Engineer: The target is an RNA-binding protein from Pedobacter frigoris, with this sequence: MVKLHVVGFPSHFGEIELLELFSLYVIVDDLYFVTDRNTGLKLGYAFVGLKDEIAADRAIANINGSMIGRNKLKVSLAITRSSK

The starting design is an 82-residue minibinder: SLEEALARIRRFARRFGKEELFREIMRAFERYGGDAERAFEEILRRSKNRKVRLLFNVLYLYKKKKFSEKLFERLIKKILSR

How does it sit?

Analyst: All structures and outcomes here are computed, with no binder ever made or assayed. The binder's helix 4 lies across target Leu19, Glu20, Leu24 and Val28, and its Asn57 hydrogen-bonds to the Val28 backbone. Helix 5 covers target Ile16, and helix 3 reaches Ile27. Binder Lys64 and Lys66 form salt bridges with target Asp29 and Asp30.

Engineer: The first trial mutates the binder with Arg53→Met + Asn57→Tyr + Leu61→Gly. What happens?

Analyst: It underperforms badly in silico, with no reliable placement on the target. These helix 4 mutations remove the side chains that hydrogen-bonded to the target's Leu24 and Val28 backbones, plus a leucine covering Leu19. Any of them could be responsible.

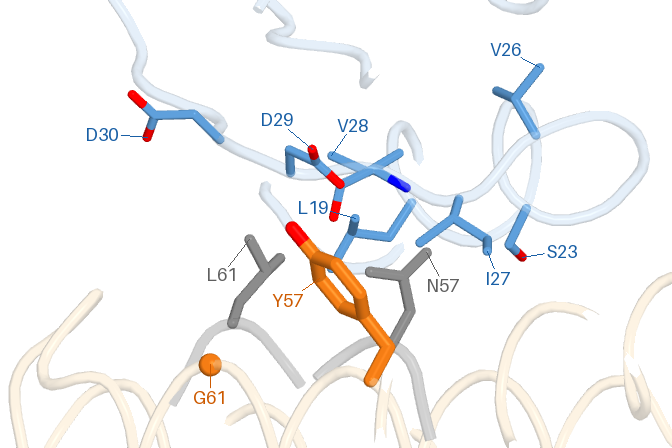
Asn57→Tyr + Leu61→Gly overlaid on the earlier pose near target Leu19 and Val28, with old side chains gray, new ones orange and target residues blue. These views use one predicted model apiece and draw its polar contacts as dashes; the text counts only contacts that most of the models share.

Engineer: What about Leu54→Met + Leu75→Arg?

Analyst: This also underperforms by a wide margin, and its pose is uncertain. Both leucines lay against target Ile16, from helices 4 and 5. Putting a charge on that hydrophobic patch may be costly, though methionine could contribute too.

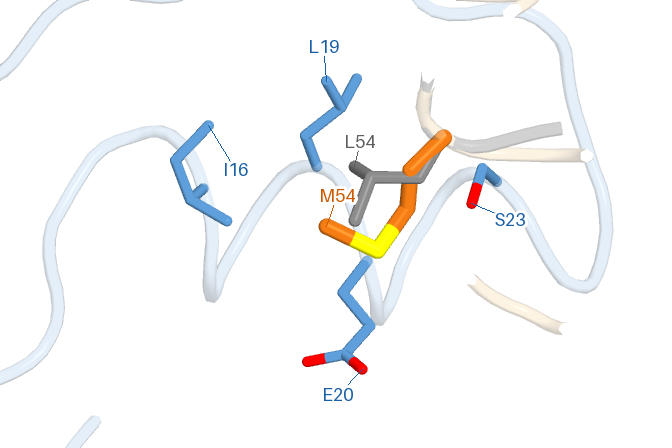
Leu54→Met beside target Ile16, Leu19 and Glu20.

Engineer: And Asn57→Ser + Lys66→Gly?

Analyst: The pair underperforms. Ser57 touches target Leu19 but lacks asparagine's bond to the Val28 backbone. In the binder's loop, Gly66 gives up the Asp30 salt bridge, and Lys64 loses its bridge to Asp29 as well. Those polar losses probably add up.

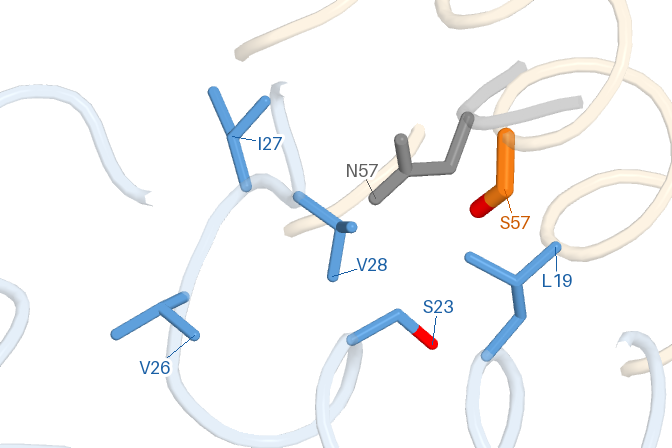
Asn57→Ser near target Leu19 and Val28.

Engineer: How does Leu54→Ser + Leu61→Met + Leu75→Val fare?

Analyst: It underperforms the starting design. Ser54 trades its packing for a hydrogen bond to target Ser23, Met61 leaves Leu19, and Val75 keeps Ile16 but loses Glu15. Binder Ile79 also slips off Ile16. Asn57 and Arg53 gain contacts, apparently too little to offset the thinner hydrophobic cover.

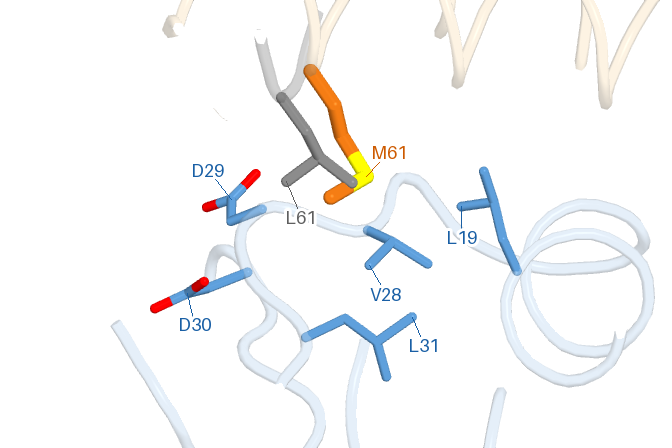
Leu61→Met with target Leu19, Val28 and Asp30.

Engineer: What comes of Leu54→Thr + Tyr60→Asn?

Analyst: This outperforms the start in silico and becomes the current lead. Thr54 releases target Ile16 but stays on Leu19 and Glu20. Where Tyr60 rested against Ile27 and Asp29, Asn60 hydrogen-bonds to Asp29 and the Val28 backbone. Binder Asn57 adds bonds to Ser23 and the Val26 backbone. Smaller side chains may let helix 4 settle against these polar groups, though neither mutation is isolated.

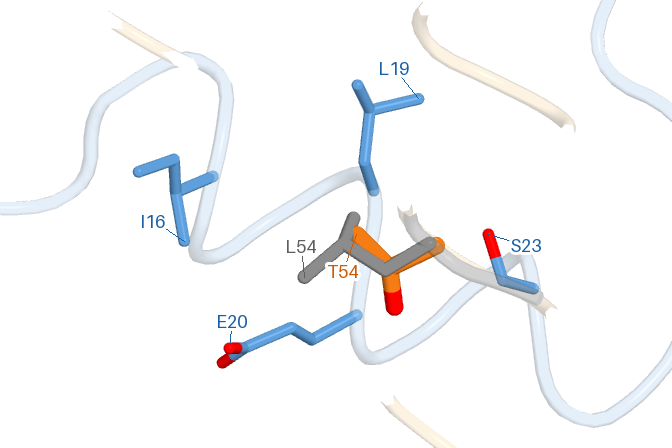
Leu54→Thr among target Ile16, Leu19, Glu20 and Ser23.

Engineer: From there, Thr54→Val + Leu61→Phe + Phe67→Tyr?

Analyst: The variant heavily underperforms the current lead. Val54 and Phe61 both lose target Leu19, and Tyr67, in the loop, only grazes it. Binder Asn60 also loses its hydrogen bonds. The bulkier ring at 61 may disturb the fit, but all three mutations reduce contact with Leu19.

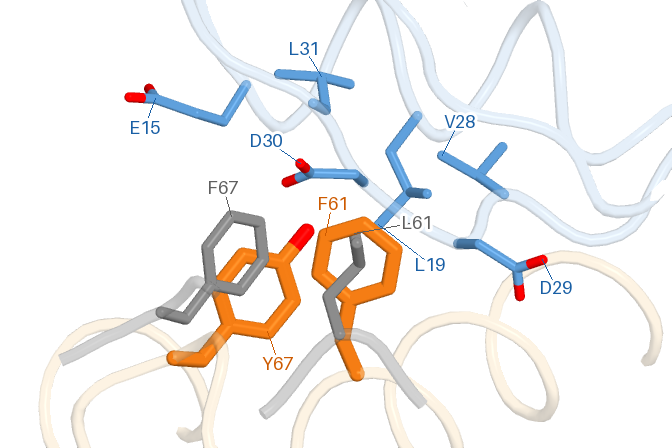
Leu61→Phe + Phe67→Tyr around target Leu19 and Val28 to Leu31.

Engineer: What does Glu41→Leu + Arg53→Lys + Lys78→Glu do?

Analyst: It outperforms the current lead and replaces it. Position 41, in helix 3, has no persistent target contact just before or after the change. Lys53 stays against target Ser23 but drops arginine's bond to the Leu24 backbone, while Glu78 touches Ile16 as lysine did. These contacts don't explain the gain.

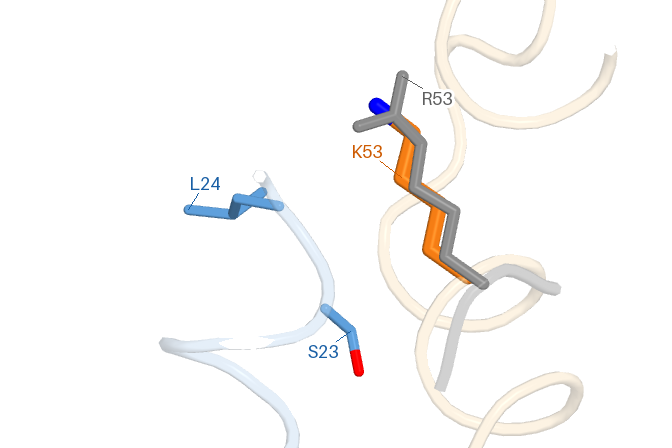
Arg53→Lys next to target Ser23 and Leu24.

Engineer: Suppose the mutations are Glu37→Ser + Asn57→Tyr.

Analyst: That design underperforms severely and has no dependable pose. Glu37, in helix 3, had a salt bridge to target Lys51. Asn57 bonded to Ser23 and the Val26 and Val28 backbones. An amide can both donate and accept hydrogen bonds in a tight space, which tyrosine's large ring is unlikely to reproduce.

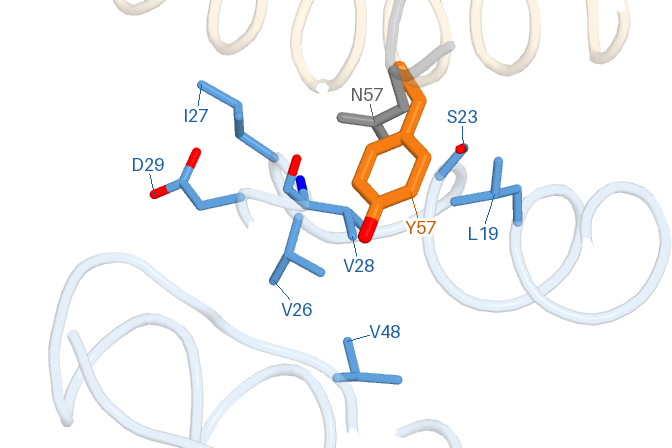
Asn57→Tyr superimposed on the earlier pose, near target Ser23, Val26 and Val28.

Engineer: How about Asn57→Leu + Lys66→Arg + Leu71→Arg?

Analyst: In silico it underperforms by a lot. Leu57 touches target Leu19 and Ser23, but its side chain cannot hydrogen-bond. Arg66 meets Asp30 without the former salt bridge. New bridges to Glu15 from binder Arg71 and Arg74 fail to rescue it. Leucine is close to asparagine in size, which suggests that polarity matters at 57.

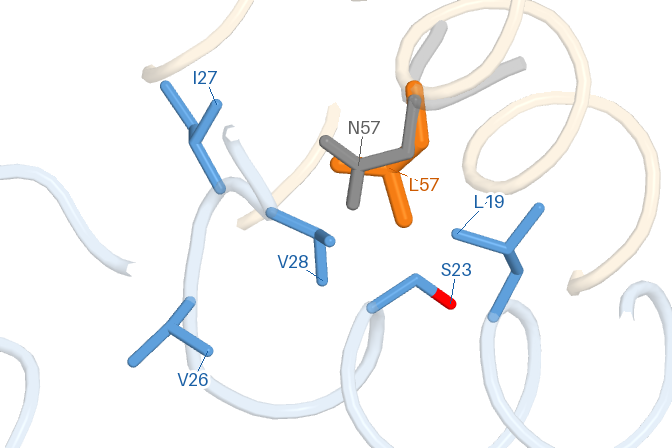
Asn57→Leu facing target Leu19, Ser23 and Val28.

Engineer: And Phe22→Met + Arg38→Lys + Ile79→Val?

Analyst: The combination underperforms. Binder positions 22 and 38 make no lasting target contact either way, and the shorter Val79 still meets target Ile16. Binder Phe67 loses Glu15, while Phe56 gains Ile27 and Arg82 bridges to Glu20. The contacts offer no clear cause.

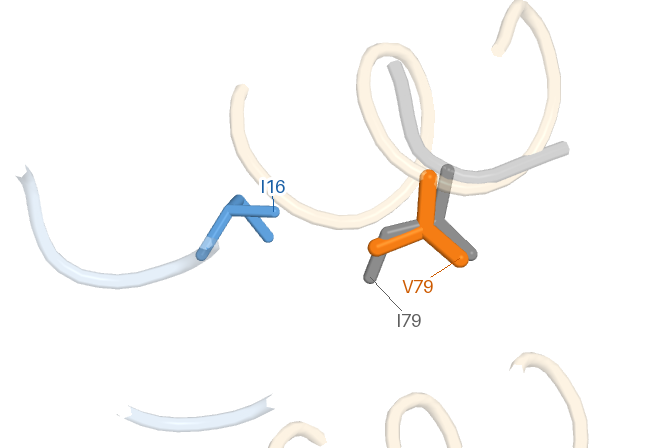
Ile79→Val against target Ile16.

Engineer: What is the result of Phe16→Tyr + Arg27→Glu + Leu71→Lys?

Analyst: It roughly ties with the current lead, which stays. The binder's positions 16 and 27, in helices 1 and 2, don't steadily engage the target. In helix 5, Leu71 only brushed target Glu15, whereas Lys71 forms a salt bridge with it. The charges match, yet the trial shows no net benefit.

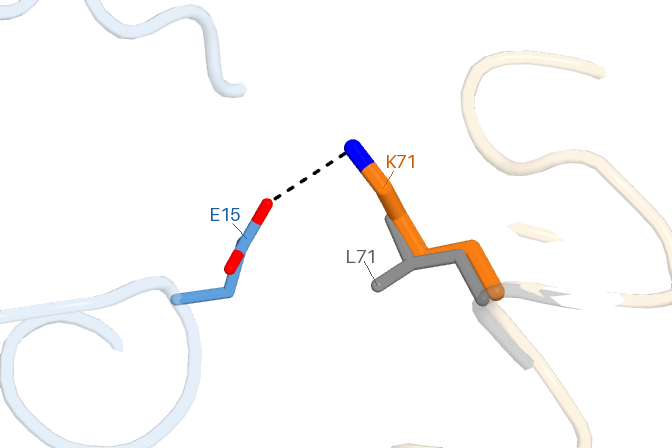
Leu71→Lys beside target Glu15.

Engineer: Then Tyr32→Asn + Phe40→Asn + Leu71→Lys?

Analyst: This set outperforms the current lead, so all three carry forward. Position 32 has no regular target contact. Phe40 covered target Val26 and Ile27; Asn40 keeps Ile27 while binder Leu44 picks up Val26. Binder Arg50 gains packing on Glu20, and Lys71 again pairs with Glu15. That bridge also appeared in the tie, so it probably isn't the whole explanation. A smaller residue at 40 may help helix 3 fit.

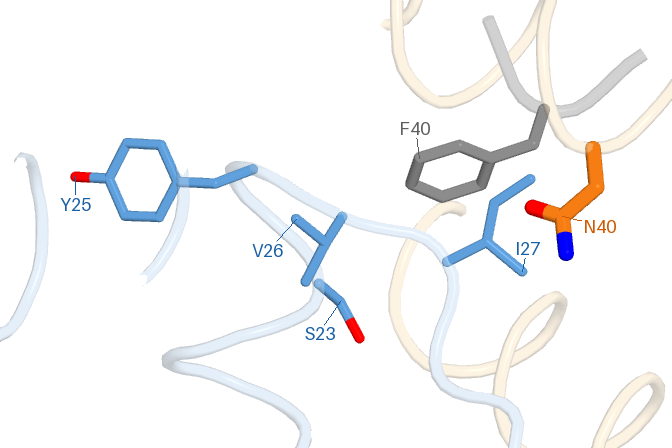
Phe40→Asn near target Val26 and Ile27.

Engineer: Where does Arg50→Tyr + Asn57→Tyr land?

Analyst: It drastically underperforms, and no trustworthy pose emerges. Arg50 lay along target Glu20 and Leu24, and Asn57 bonded to Ser23 and the nearby backbone. Each variant with Tyr57 has lost its pose, making it the likelier cause, although it never appears alone.

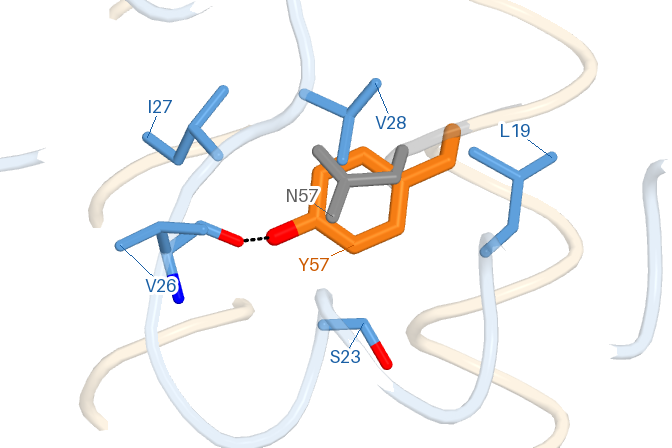
Asn57→Tyr with target Ser23, Val26, Ile27 and Val28.

Engineer: What about Arg50→Gln + Lys53→Arg + Leu75→Met?

Analyst: It underperforms in silico. Gln50 keeps target Leu24 and hydrogen-bonds to the Glu20 backbone. Arg53 still meets Ser23, and Met75 still meets Glu15 and Ile16. With so little changed, the contacts leave the decline unexplained.

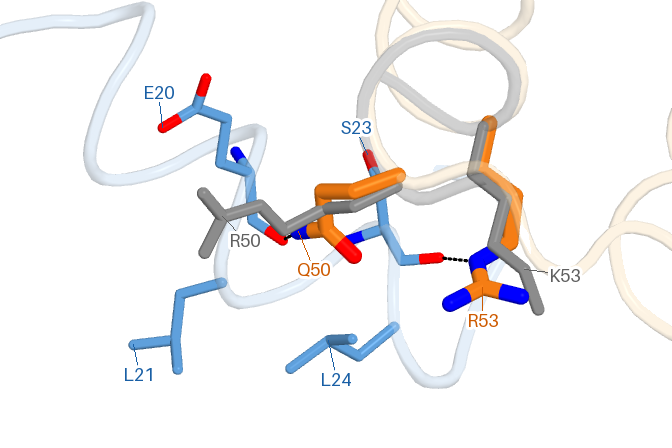
Arg50→Gln + Lys53→Arg alongside target Glu20, Ser23 and Leu24.

Engineer: And Leu44→Asn + Leu61→Gln?

Analyst: Together they underperform the current lead. Asn44 leaves target Tyr25 and bonds to the Ser23 and Val26 backbones. Gln61 bonds to the Leu31 backbone but loses Leu19. Binder Phe67 also loses Leu19 and Glu15, and Lys64 its Asp29 salt bridge. The new hydrogen bonds seem a poor exchange for that packing and charge pairing.

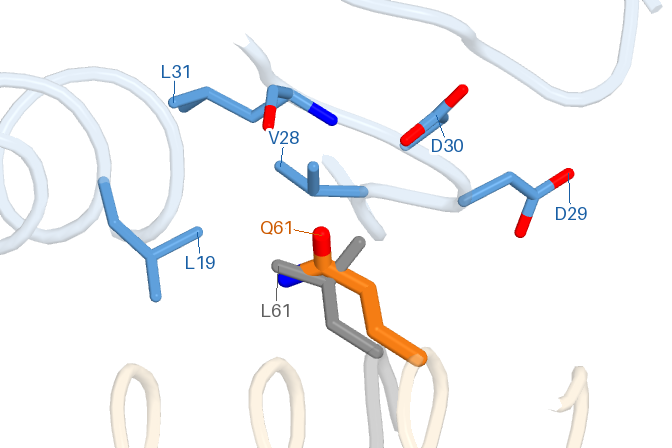
Leu61→Gln near target Leu19 and Val28 to Leu31.

Engineer: How does Leu41→Tyr + Leu44→Ile + Arg50→Asn compare?

Analyst: It performs about level with the current lead and isn't kept. Leu41, which by now rests on target Ile27, gives way to a tyrosine that hardly reaches it. Ile44 retains Tyr25 and Val26 and adds Ser23. Asn50 keeps Leu24 and bonds to the Glu20 backbone. These positions may be tolerant, or gains and losses may cancel.

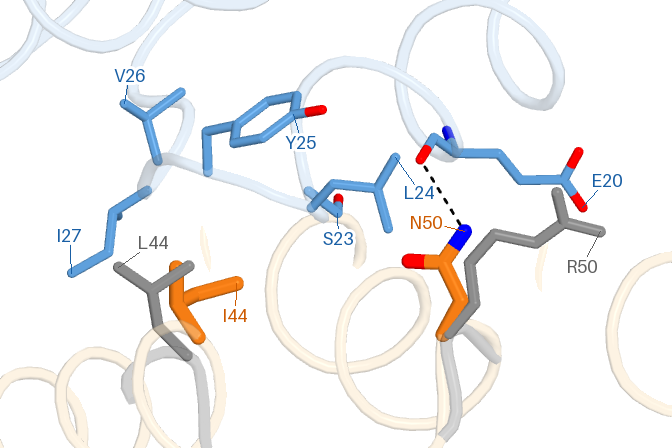
Leu44→Ile + Arg50→Asn with target Glu20 and Ser23 to Ile27.

Engineer: Which design is best overall?

Analyst: The one carrying Tyr32→Asn + Phe40→Asn + Glu41→Leu + Arg53→Lys + Leu54→Thr + Tyr60→Asn + Leu71→Lys + Lys78→Glu. It far outperforms the start in silico, with a confidently predicted interface. Its sequence is: SLEEALARIRRFARRFGKEELFREIMRAFERNGGDAERANLEILRRSKNRKVKTLFNVLNLYKKKKFSEKKFERLIKEILSR

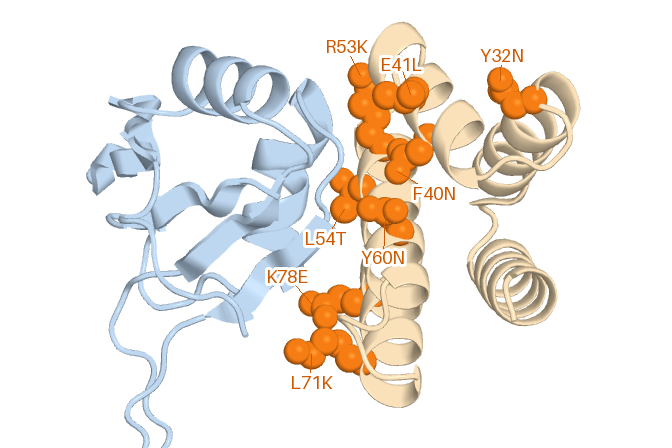
The final complex, with the target pale blue, the binder pale orange and side chains that differ from the start as orange spheres.

Engineer: So what does this target want from a binder?

Analyst: The predictions favor compact amides at binder positions 57 and 60, hydrogen-bonding to target Ser23, Asp29 and the Val26 and Val28 backbones. Around them they favor nonpolar packing: binder Leu61 and Phe67, helped by Thr54, on target Leu19; Leu75 and Ile79 on Ile16; and leucine or isoleucine at 44 on Tyr25 and Val26. At the rim, binder Lys64, Lys66, Lys71 and Arg82 complement target Asp29, Asp30, Glu15 and Glu17, while Glu37 pairs with Lys51.

Because the mutations came in groups, individual warnings are inferences. Still, the predictions argue against replacing Asn57, especially with tyrosine, against changing Leu61 or Leu75, and against uncovering target Leu19. An extra hydrogen bond or salt bridge is not expected to strengthen binding if it costs those central contacts.